# Fitting a two-helix minibinder to a pentatricopeptide repeat protein

How do you grip a protein surface that is both oily and charged? This site on a pentatricopeptide repeat-containing protein from Malpighiales is mostly helical, with aliphatic and aromatic side chains interspersed with arginine and lysine. A binder has to cover the nonpolar groups while leaving the charges either a partner or access to water.

The target, which may be one domain of the full protein: MGSGEKCIKGYYEKAETLLEELMEKGKVTTPNSWAIVASGYVEKGEVEKAFECMKAAFSLHVKNKGWKPNPRVITDILSWLGDEGSAEDVEAFVACLRVIIPMNRQMYHASLKANIRMAKIFVDFWTA

The starting design, a 67-residue minibinder: MSKKKKKMKKKIIKLIKEAEELLEEMLKAIEEEDDEDAEEDFKQYQKLARELNEVQKVMHKYEKKEE

Structure prediction before any mutation:
């Protein structure tokens, strides 16, 4: 039986297609729908797209405290943000995330890494 | 480069070095799932982040005036 893993992949692909169709029609979507698509993008290795999807989930989830994002997806996005993101993108993502979960080492680590990168660029500018 | 500019450059380079050391410690703690000393790490992070931001703000402001 192409059981757990195959079923999960098919589920994400169907959710992504449905979500794209709803977006084309301008319909309101749920935070969980966007989070499922983000999980699919992480599985594909397209973490930048997962980041955009998760931002959409956060923007739709203003008052629903019952929803929590998948920790693996959050971990992968935070790692990507620390490596590739601007300090502004990291700060915005963490600000949204801390409404849902308490600050943790991964969030601090990503933020510090991005700030170090910005500071190094600034110092290089002053030296040149 | 003015004396103030050089002093601030030295300060931010030192802060970057300290921040890189903390970053390495945090990565190890994350990989080992070790929460010991987490509160101390958070305090150190907050201090470094605040100091980095303040030095960058002052340097940015100083750069505008020298132009």
């Amino acid at each position: 039986m192409g059981s757990g893993e195959k079923c999960i992949k098919g589920y994400y692909e169907k959710a992504e297609t449905l979500l794209e169709e709803l977006m084309e029609k301008g319909k309101v979507t749920t935070p969980n729908s966007w989070a499922i698509v983000a999980s699919g993008y992480v599985e594909k290795g397209e973490v930048e797209k997962a980041f955009e999807c998760m931002k959409a989930a956060f923007s739709l989830h203003v008052k629903n405290k019952g929803w929590k994002p998948n920790p693996r997806v959050i971990t992968d996005i935070l790692s990507w943000l620390g490596d590739e993101g601007s300090a502004e993108d990291v700060e915005a993502f963490v600000a949204c995330l801390r409404v849902i979960i308490p600050m943790n080492r991964q969030m601090y680590h990503a933020s510090l890494k991005a700030n170090i990168r910005m500071a190094k660029i600034f110092v290089d500018f002053w030296t040149a | 480069m003015s004396k103030k500019k050089k002093k601030m450059k030295k300060k931010i380079i030192k802060l970057i070095k300290e921040a890189e050391e903390l970053l390495e410690e945090m990565l190890k703690a994350i990989e080992e799932e070790d929460d010991e000393d987490a509160e101390e790490d958070f305090k150190q992070y907050q201090k470094l982040a605040r100091e980095l931001n303040e030095v960058q703000k002052v340097m940015h402001k100083y750069e505008k005036k020298e132009e």

All the structures and binding outcomes here come from computation, and none has been measured.

The binder has two helices joined by a loop. Each mutant is made from, and compared with, the working design, meaning the best one so far. Its mutations are carried forward only if it improves on that design.

## The helix faces and the W126 end of the site

What does L22G do in the binder's first helix?

Result: It is predicted to weaken binding. L22 rests against the target's L112, and with glycine there the binder has no reliable placement. Glycine removes the nonpolar side chain and tends to loosen helices, so either effect could be responsible.

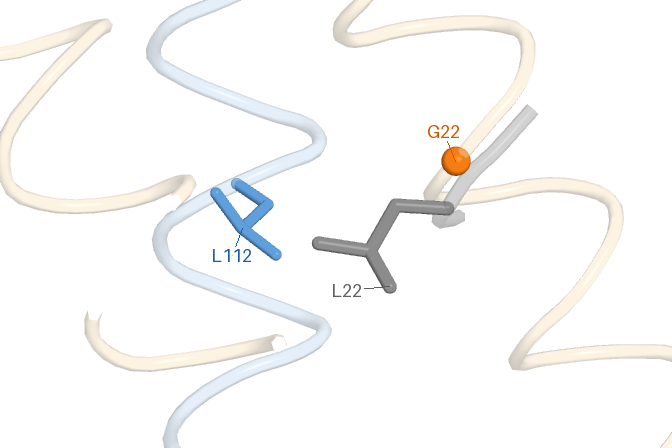
L22G near the target's L112, with the old side chain in gray, the new residue in orange and the target in blue. Dashes in these pictures mark polar contacts in a single prediction; the text follows the consensus of the predictions, so the two can differ.

How does E63D, near the end of the second helix, fare?

Result: The mutation is predicted to be neutral and is not kept. Glutamate touches the target's F125, while the shorter aspartate touches W126 instead. The charge is unchanged, and one aromatic neighbor seems about as useful as the other.

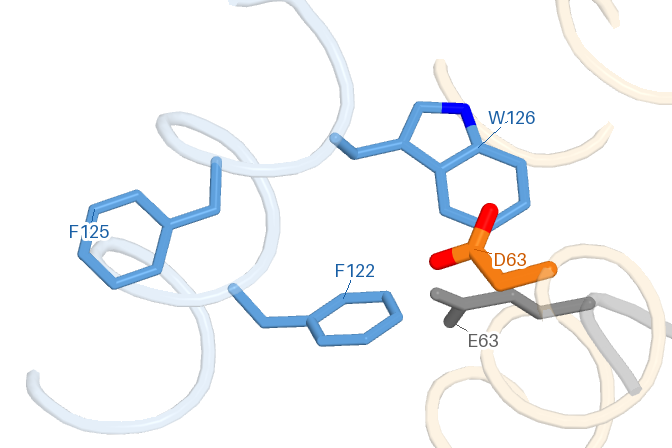
E63D with the target's F122, F125 and W126.

What happens with K5Y and K9S together, early in the first helix?

Result: The predicted effect is negative. K5 lies against the target's W126, and K9 only grazes V123 and T127. The mutant's position on the target is uncertain, so its new contacts cannot be read, and the loss cannot be assigned to either mutation.

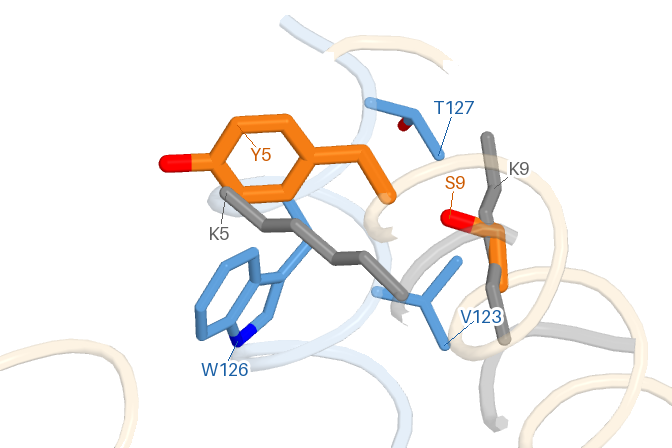
K5Y and K9S with the target's V123, W126 and T127.

What about D41K, a charge reversal in the second helix?

Result: This mutation is predicted to be deleterious. D41 forms a salt bridge with the target's R105, and the mutant yields no convincing complex. A likely reason is that lysine turns an attraction into a repulsion between positive charges.

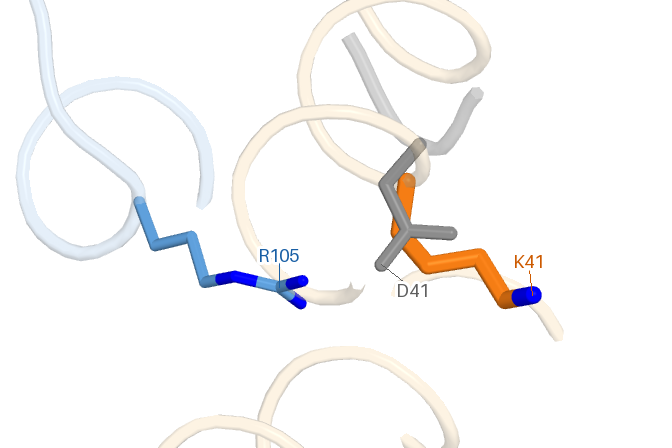
D41K beside the target's R105, with the mutant laid onto the earlier design's pose.

What does K5V do on its own?

Result: It is predicted to weaken binding. Where lysine met the target's W126, valine leaves no dependable arrangement to inspect. Lysine's long hydrocarbon stem can lie along a tryptophan ring with its charge still in water, and a short, branched valine may lack that reach.

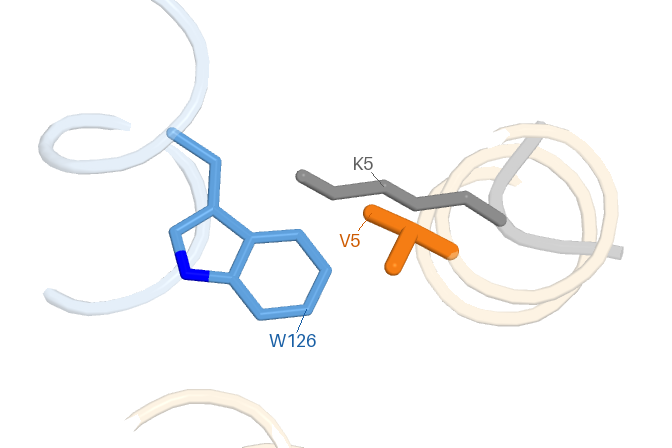
K5V next to the target's W126.

How do F42H and N53E, both in the second helix, perform?

Result: Together they are predicted to be deleterious. F42 sits against the target's Y108, N53 has no consistent partner, and the mutant cannot be placed with confidence. The smaller, more polar histidine may be a poorer neighbor for Y108, though the added charge at position 53 could also matter.

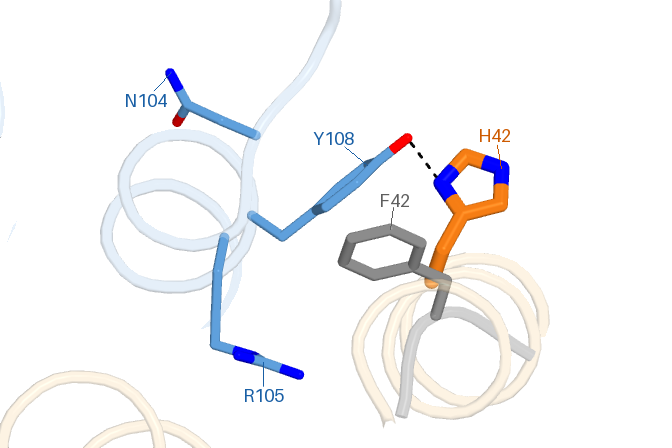
F42H among the target's N104, R105 and Y108.

What if K5A is paired with D37I in the loop?

Result: The pair has a negative predicted effect. In the working design, K5 meets the target's W126 and D37 brushes R105, but the mutant's docking is unresolved. Alanine suits helices, so any cost at position 5 more plausibly comes from losing lysine's reach or charge. D37I may contribute too.

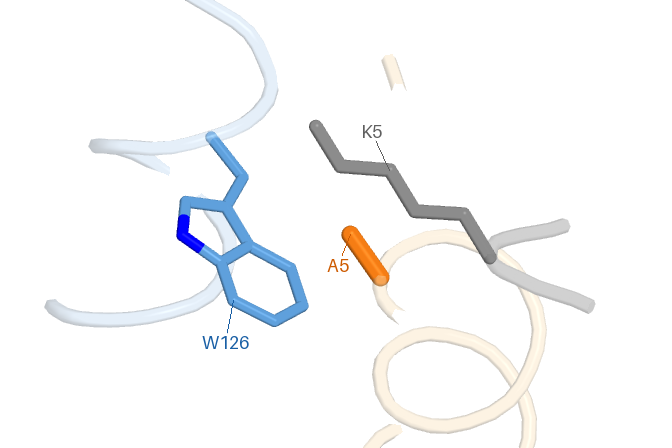
K5A beside the target's W126.

## The nonpolar stripe along the interface

What is the effect of I12Q in the first helix?

Result: It is predicted to weaken binding greatly. I12 makes a hydrophobic contact with the target's V123, and with glutamine no trustworthy binding mode emerges. An amide is costly to remove from water without a hydrogen-bond partner, and valine's side chain offers none, which may explain the size of the loss.

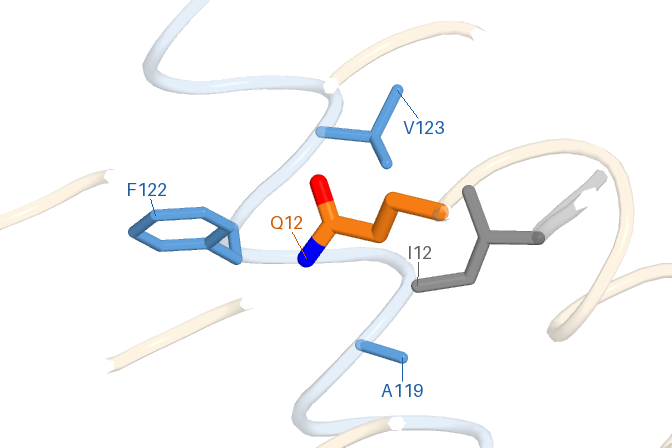
I12Q with the target's A119, F122 and V123.

How does the same helix respond to K9D with L22I?

Result: The combination is predicted to be neutral, so the working design stays. The binder adopts a different pose, in which I22 reaches the target's Y108 and S111 as well as L112. D9 gives up lysine's faint contacts with V123 and T127. Set beside L22G, this suggests that position 22 accepts another bulky nonpolar residue, although the two mutations could be offsetting each other.

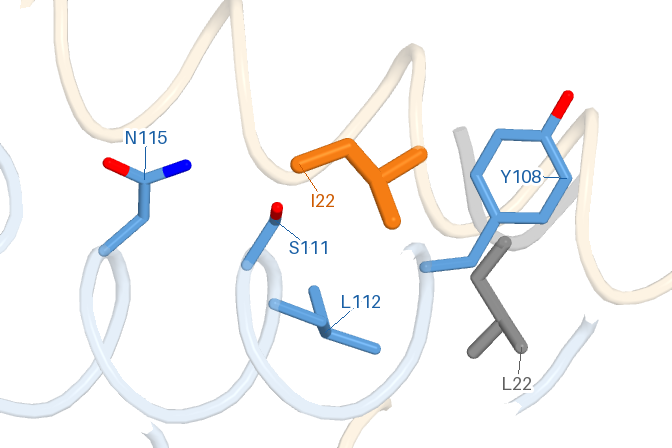
L22I with the target's Y108, S111, L112 and N115, the old binder laid onto the new pose.

What comes of I30S and Y45F, one in each helix?

Result: They are predicted to be deleterious. I30 nestles against the target's R105, Q106 and H109, while Y45 covers S111 and L112. The mutant has no well-defined position. Serine offers much less nonpolar surface and phenylalanine lacks tyrosine's hydroxyl, so either loss might be the cause.

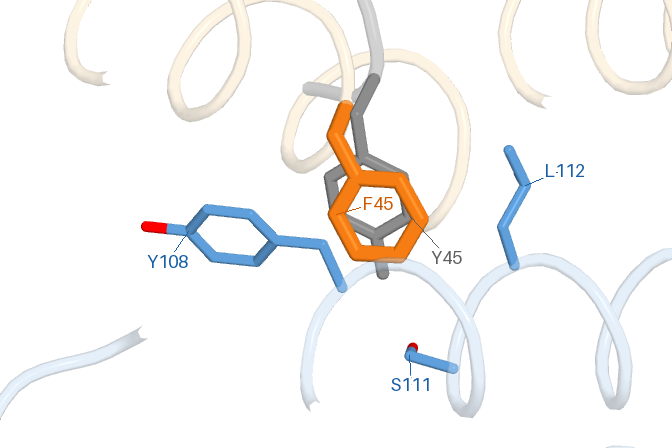
Y45F with the target's Y108, S111 and L112.

## The loop and its flanks, around R105 and H109

What does E36F do in the binder's loop?

Result: The predicted effect is negative. E36 hydrogen-bonds to the target's R105 through its backbone, which phenylalanine could in principle also do, yet the mutant's placement is unreliable. The contact alone does not explain this. Glutamate may help by supporting the loop's shape or by keeping negative charge near the arginine.

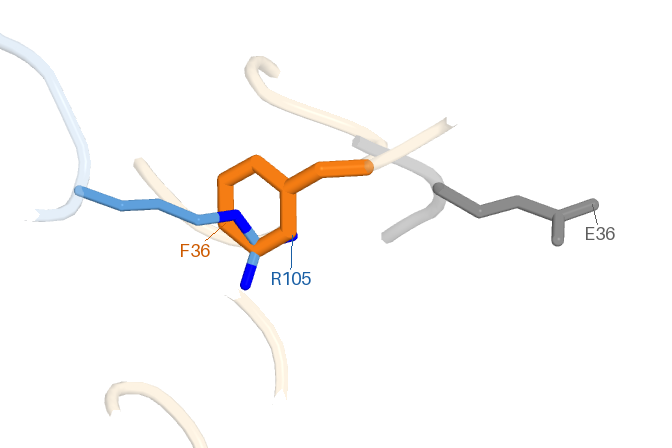
E36F near the target's R105, with the mutant laid onto the earlier design's pose.

And E36V combined with Y45L?

Result: This pair is predicted to weaken binding. It alters both the loop residue bonded to the target's R105 and the ring lying over S111 and L112, and no clear complex results. Losing the acid, the ring or both could account for it.

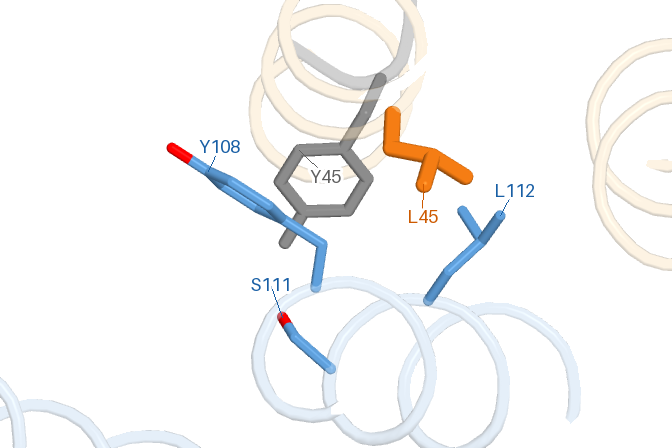
Y45L beside the target's Y108, S111 and L112.

What happens with L27G, late in the first helix?

Result: It is predicted to be beneficial, and G27 enters the working design. Leucine only skims the target's H109, and so does glycine, so these contacts do not explain the gain. Removing bulk might let neighboring residues settle against the target, enough to outweigh glycine's usual cost in a helix.

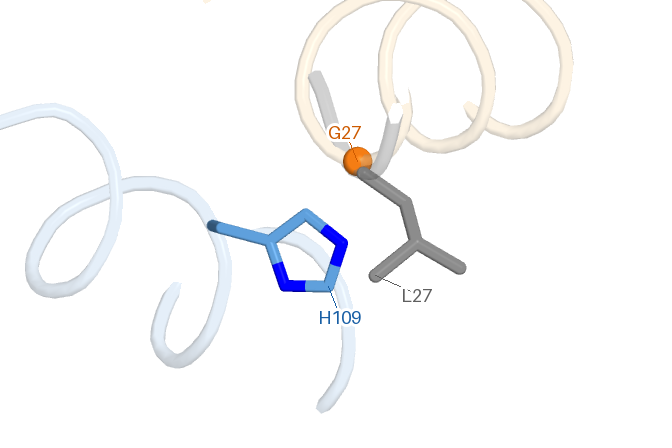
L27G next to the target's H109.

How does the new working design take D35Y in the loop together with Y45F?

Result: The predicted effect is strongly negative. D35 has only a glancing contact with the target's R105, while Y45 now lies against Y108, S111 and L112. The mutant cannot be docked reliably. Both mutants containing Y45F fare worse, which hints that the hydroxyl matters, but neither isolates it, and this one also removes a loop acid.

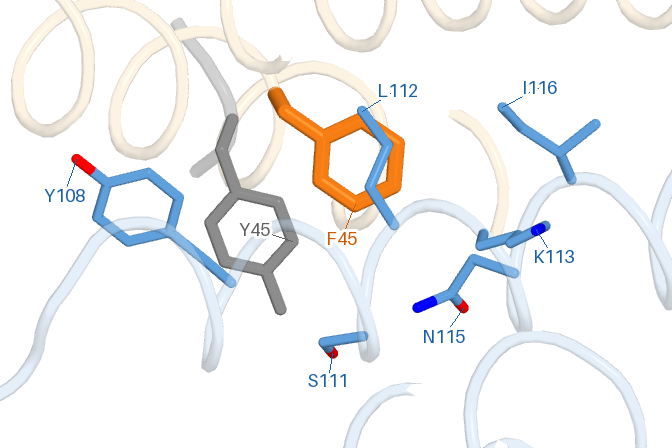
Y45F with the target's Y108, S111, L112, K113, N115 and I116, the mutant laid onto the earlier design's pose.

What about D35A with F42L?

Result: These mutations are predicted to be highly deleterious. Beforehand, D35 sits at the fringe of the target's R105 and F42 leans on Y108. Afterward, the binding geometry is in doubt. As with F42H, the phenyl ring may be missed, but this is also another mutant without D35, and the two explanations cannot be separated.

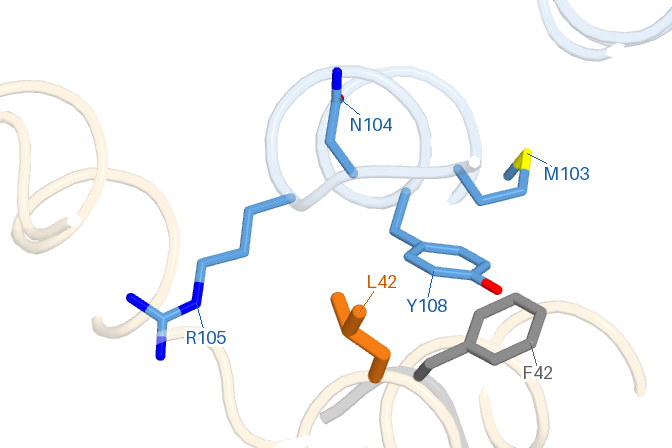
F42L among the target's M103, N104, R105 and Y108.

What does M26I do in the first helix?

Result: It is predicted to weaken binding. Methionine contacts the target's Y108 and H109, whereas isoleucine keeps H109 but trades Y108 for R105. A flexible, unbranched chain probably reaches the tyrosine ring more easily than one that branches next to the backbone.

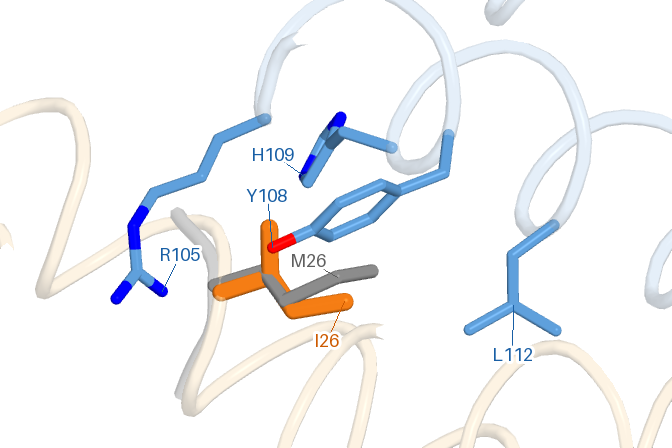
M26I with the target's R105, Y108, H109 and L112.

How do G27Q and the loop mutation D37L fare together?

Result: The predicted effect is negative. Q27 gains a hydrogen bond and closer contact with the target's H109, and L37 presses on R105, which aspartate only brushed. Elsewhere, however, the binder loses D41's salt bridge to R105 and Y45's contact with S111. The new interactions appear to be worth less than those lost.

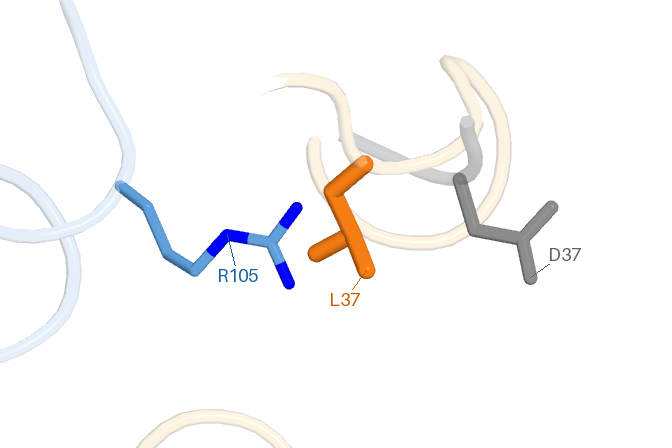
D37L beside the target's R105.

## Around the target's aromatic side chains

What is the effect of I13Q in the first helix with Y62I in the second?

Result: The pair is predicted to strengthen binding, and both mutations are carried forward. In the preceding working design, I13 contacts the target's V123 and Y62 contacts W126. Q13 now scarcely reaches V123, I62 stays on W126, and the binder's E63 leaves F125. These changes offer no obvious reason for the gain. The contrast with I12Q suggests that neighboring helix positions can have very different needs.

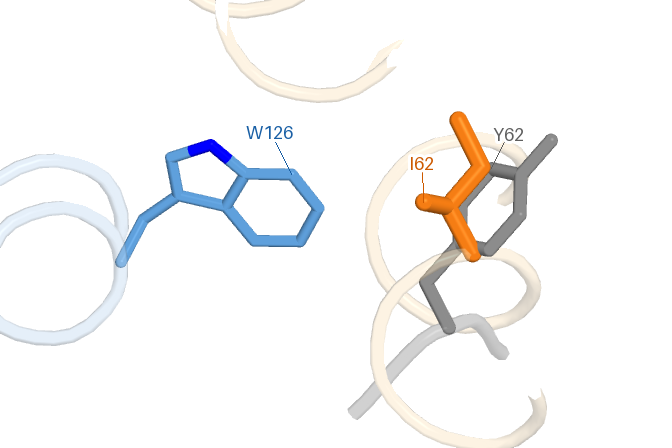
Y62I next to the target's W126.

What do Q46H and Q56M do in the second helix?

Result: They are predicted to be beneficial, and both join the working design. Q46 has no stable partner, but H46 lies against the target's Y108 and hydrogen-bonds to it. M56 keeps glutamine's contacts with A119 and F122 and adds M118, plausibly because a nonpolar chain suits that patch better than an amide. The binder's F42 also gains contacts with N104 and R105. Either mutation, or both, could supply the benefit.

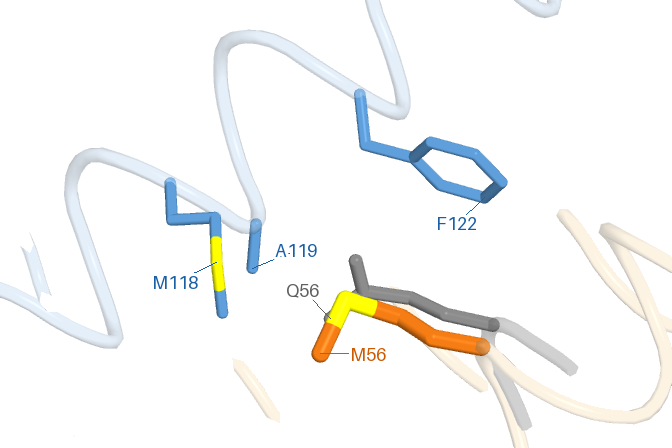
Q56M with the target's M118, A119 and F122.

## The interface as a whole

The best design carries I13Q, L27G, Q46H, Q56M and Y62I. It is predicted to bind far better than the starting design, and its interface is modelled with confidence.

Its sequence: MSKKKKKMKKKIQKLIKEAEELLEEMGKAIEEEDDEDAEEDFKQYHKLARELNEVMKVMHKIEKKEE

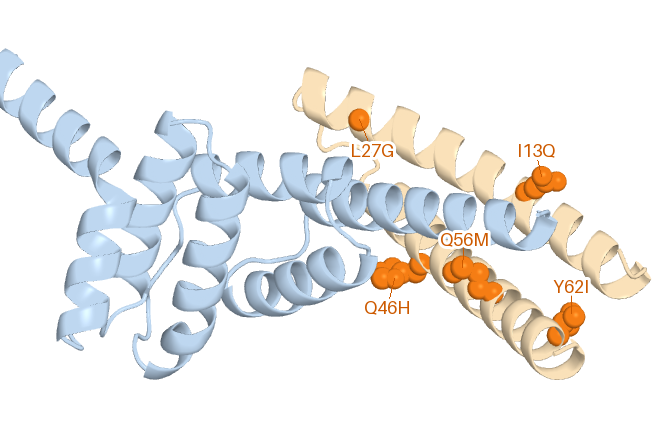
The whole final complex, with the target in pale blue, the binder in pale orange and side chains that differ from the start as orange spheres.

The predictions favor a long nonpolar face on the binder's first helix. I12, I16, A19, L22, L23, M26 and I30 follow the target from V123 back to R105. Single mutations support a hydrophobic residue at 12, some bulk at 22, methionine over isoleucine at 26 and glycine over leucine at 27.

On the second helix, the favored design gathers the rings of F42, Y45 and H46 around the target's Y108, and lays the nonpolar M56, M59 and I62 along the stretch from M118 to W126. That evidence comes from paired mutations and modelled contacts, so individual roles are less certain.

The favored charges complement the target's. The binder's E20 pairs with K120 and D41 with R105, which also hydrogen-bonds to the loop backbone at D34 and E36. At the other end, the binder's K5 offers a long side chain to W126. The predictions argue against shortening that lysine, reversing the charge at 41, making position 12 polar or swapping loop acids for nonpolar or aromatic residues, and against adding contacts at the expense of the R105 salt bridge.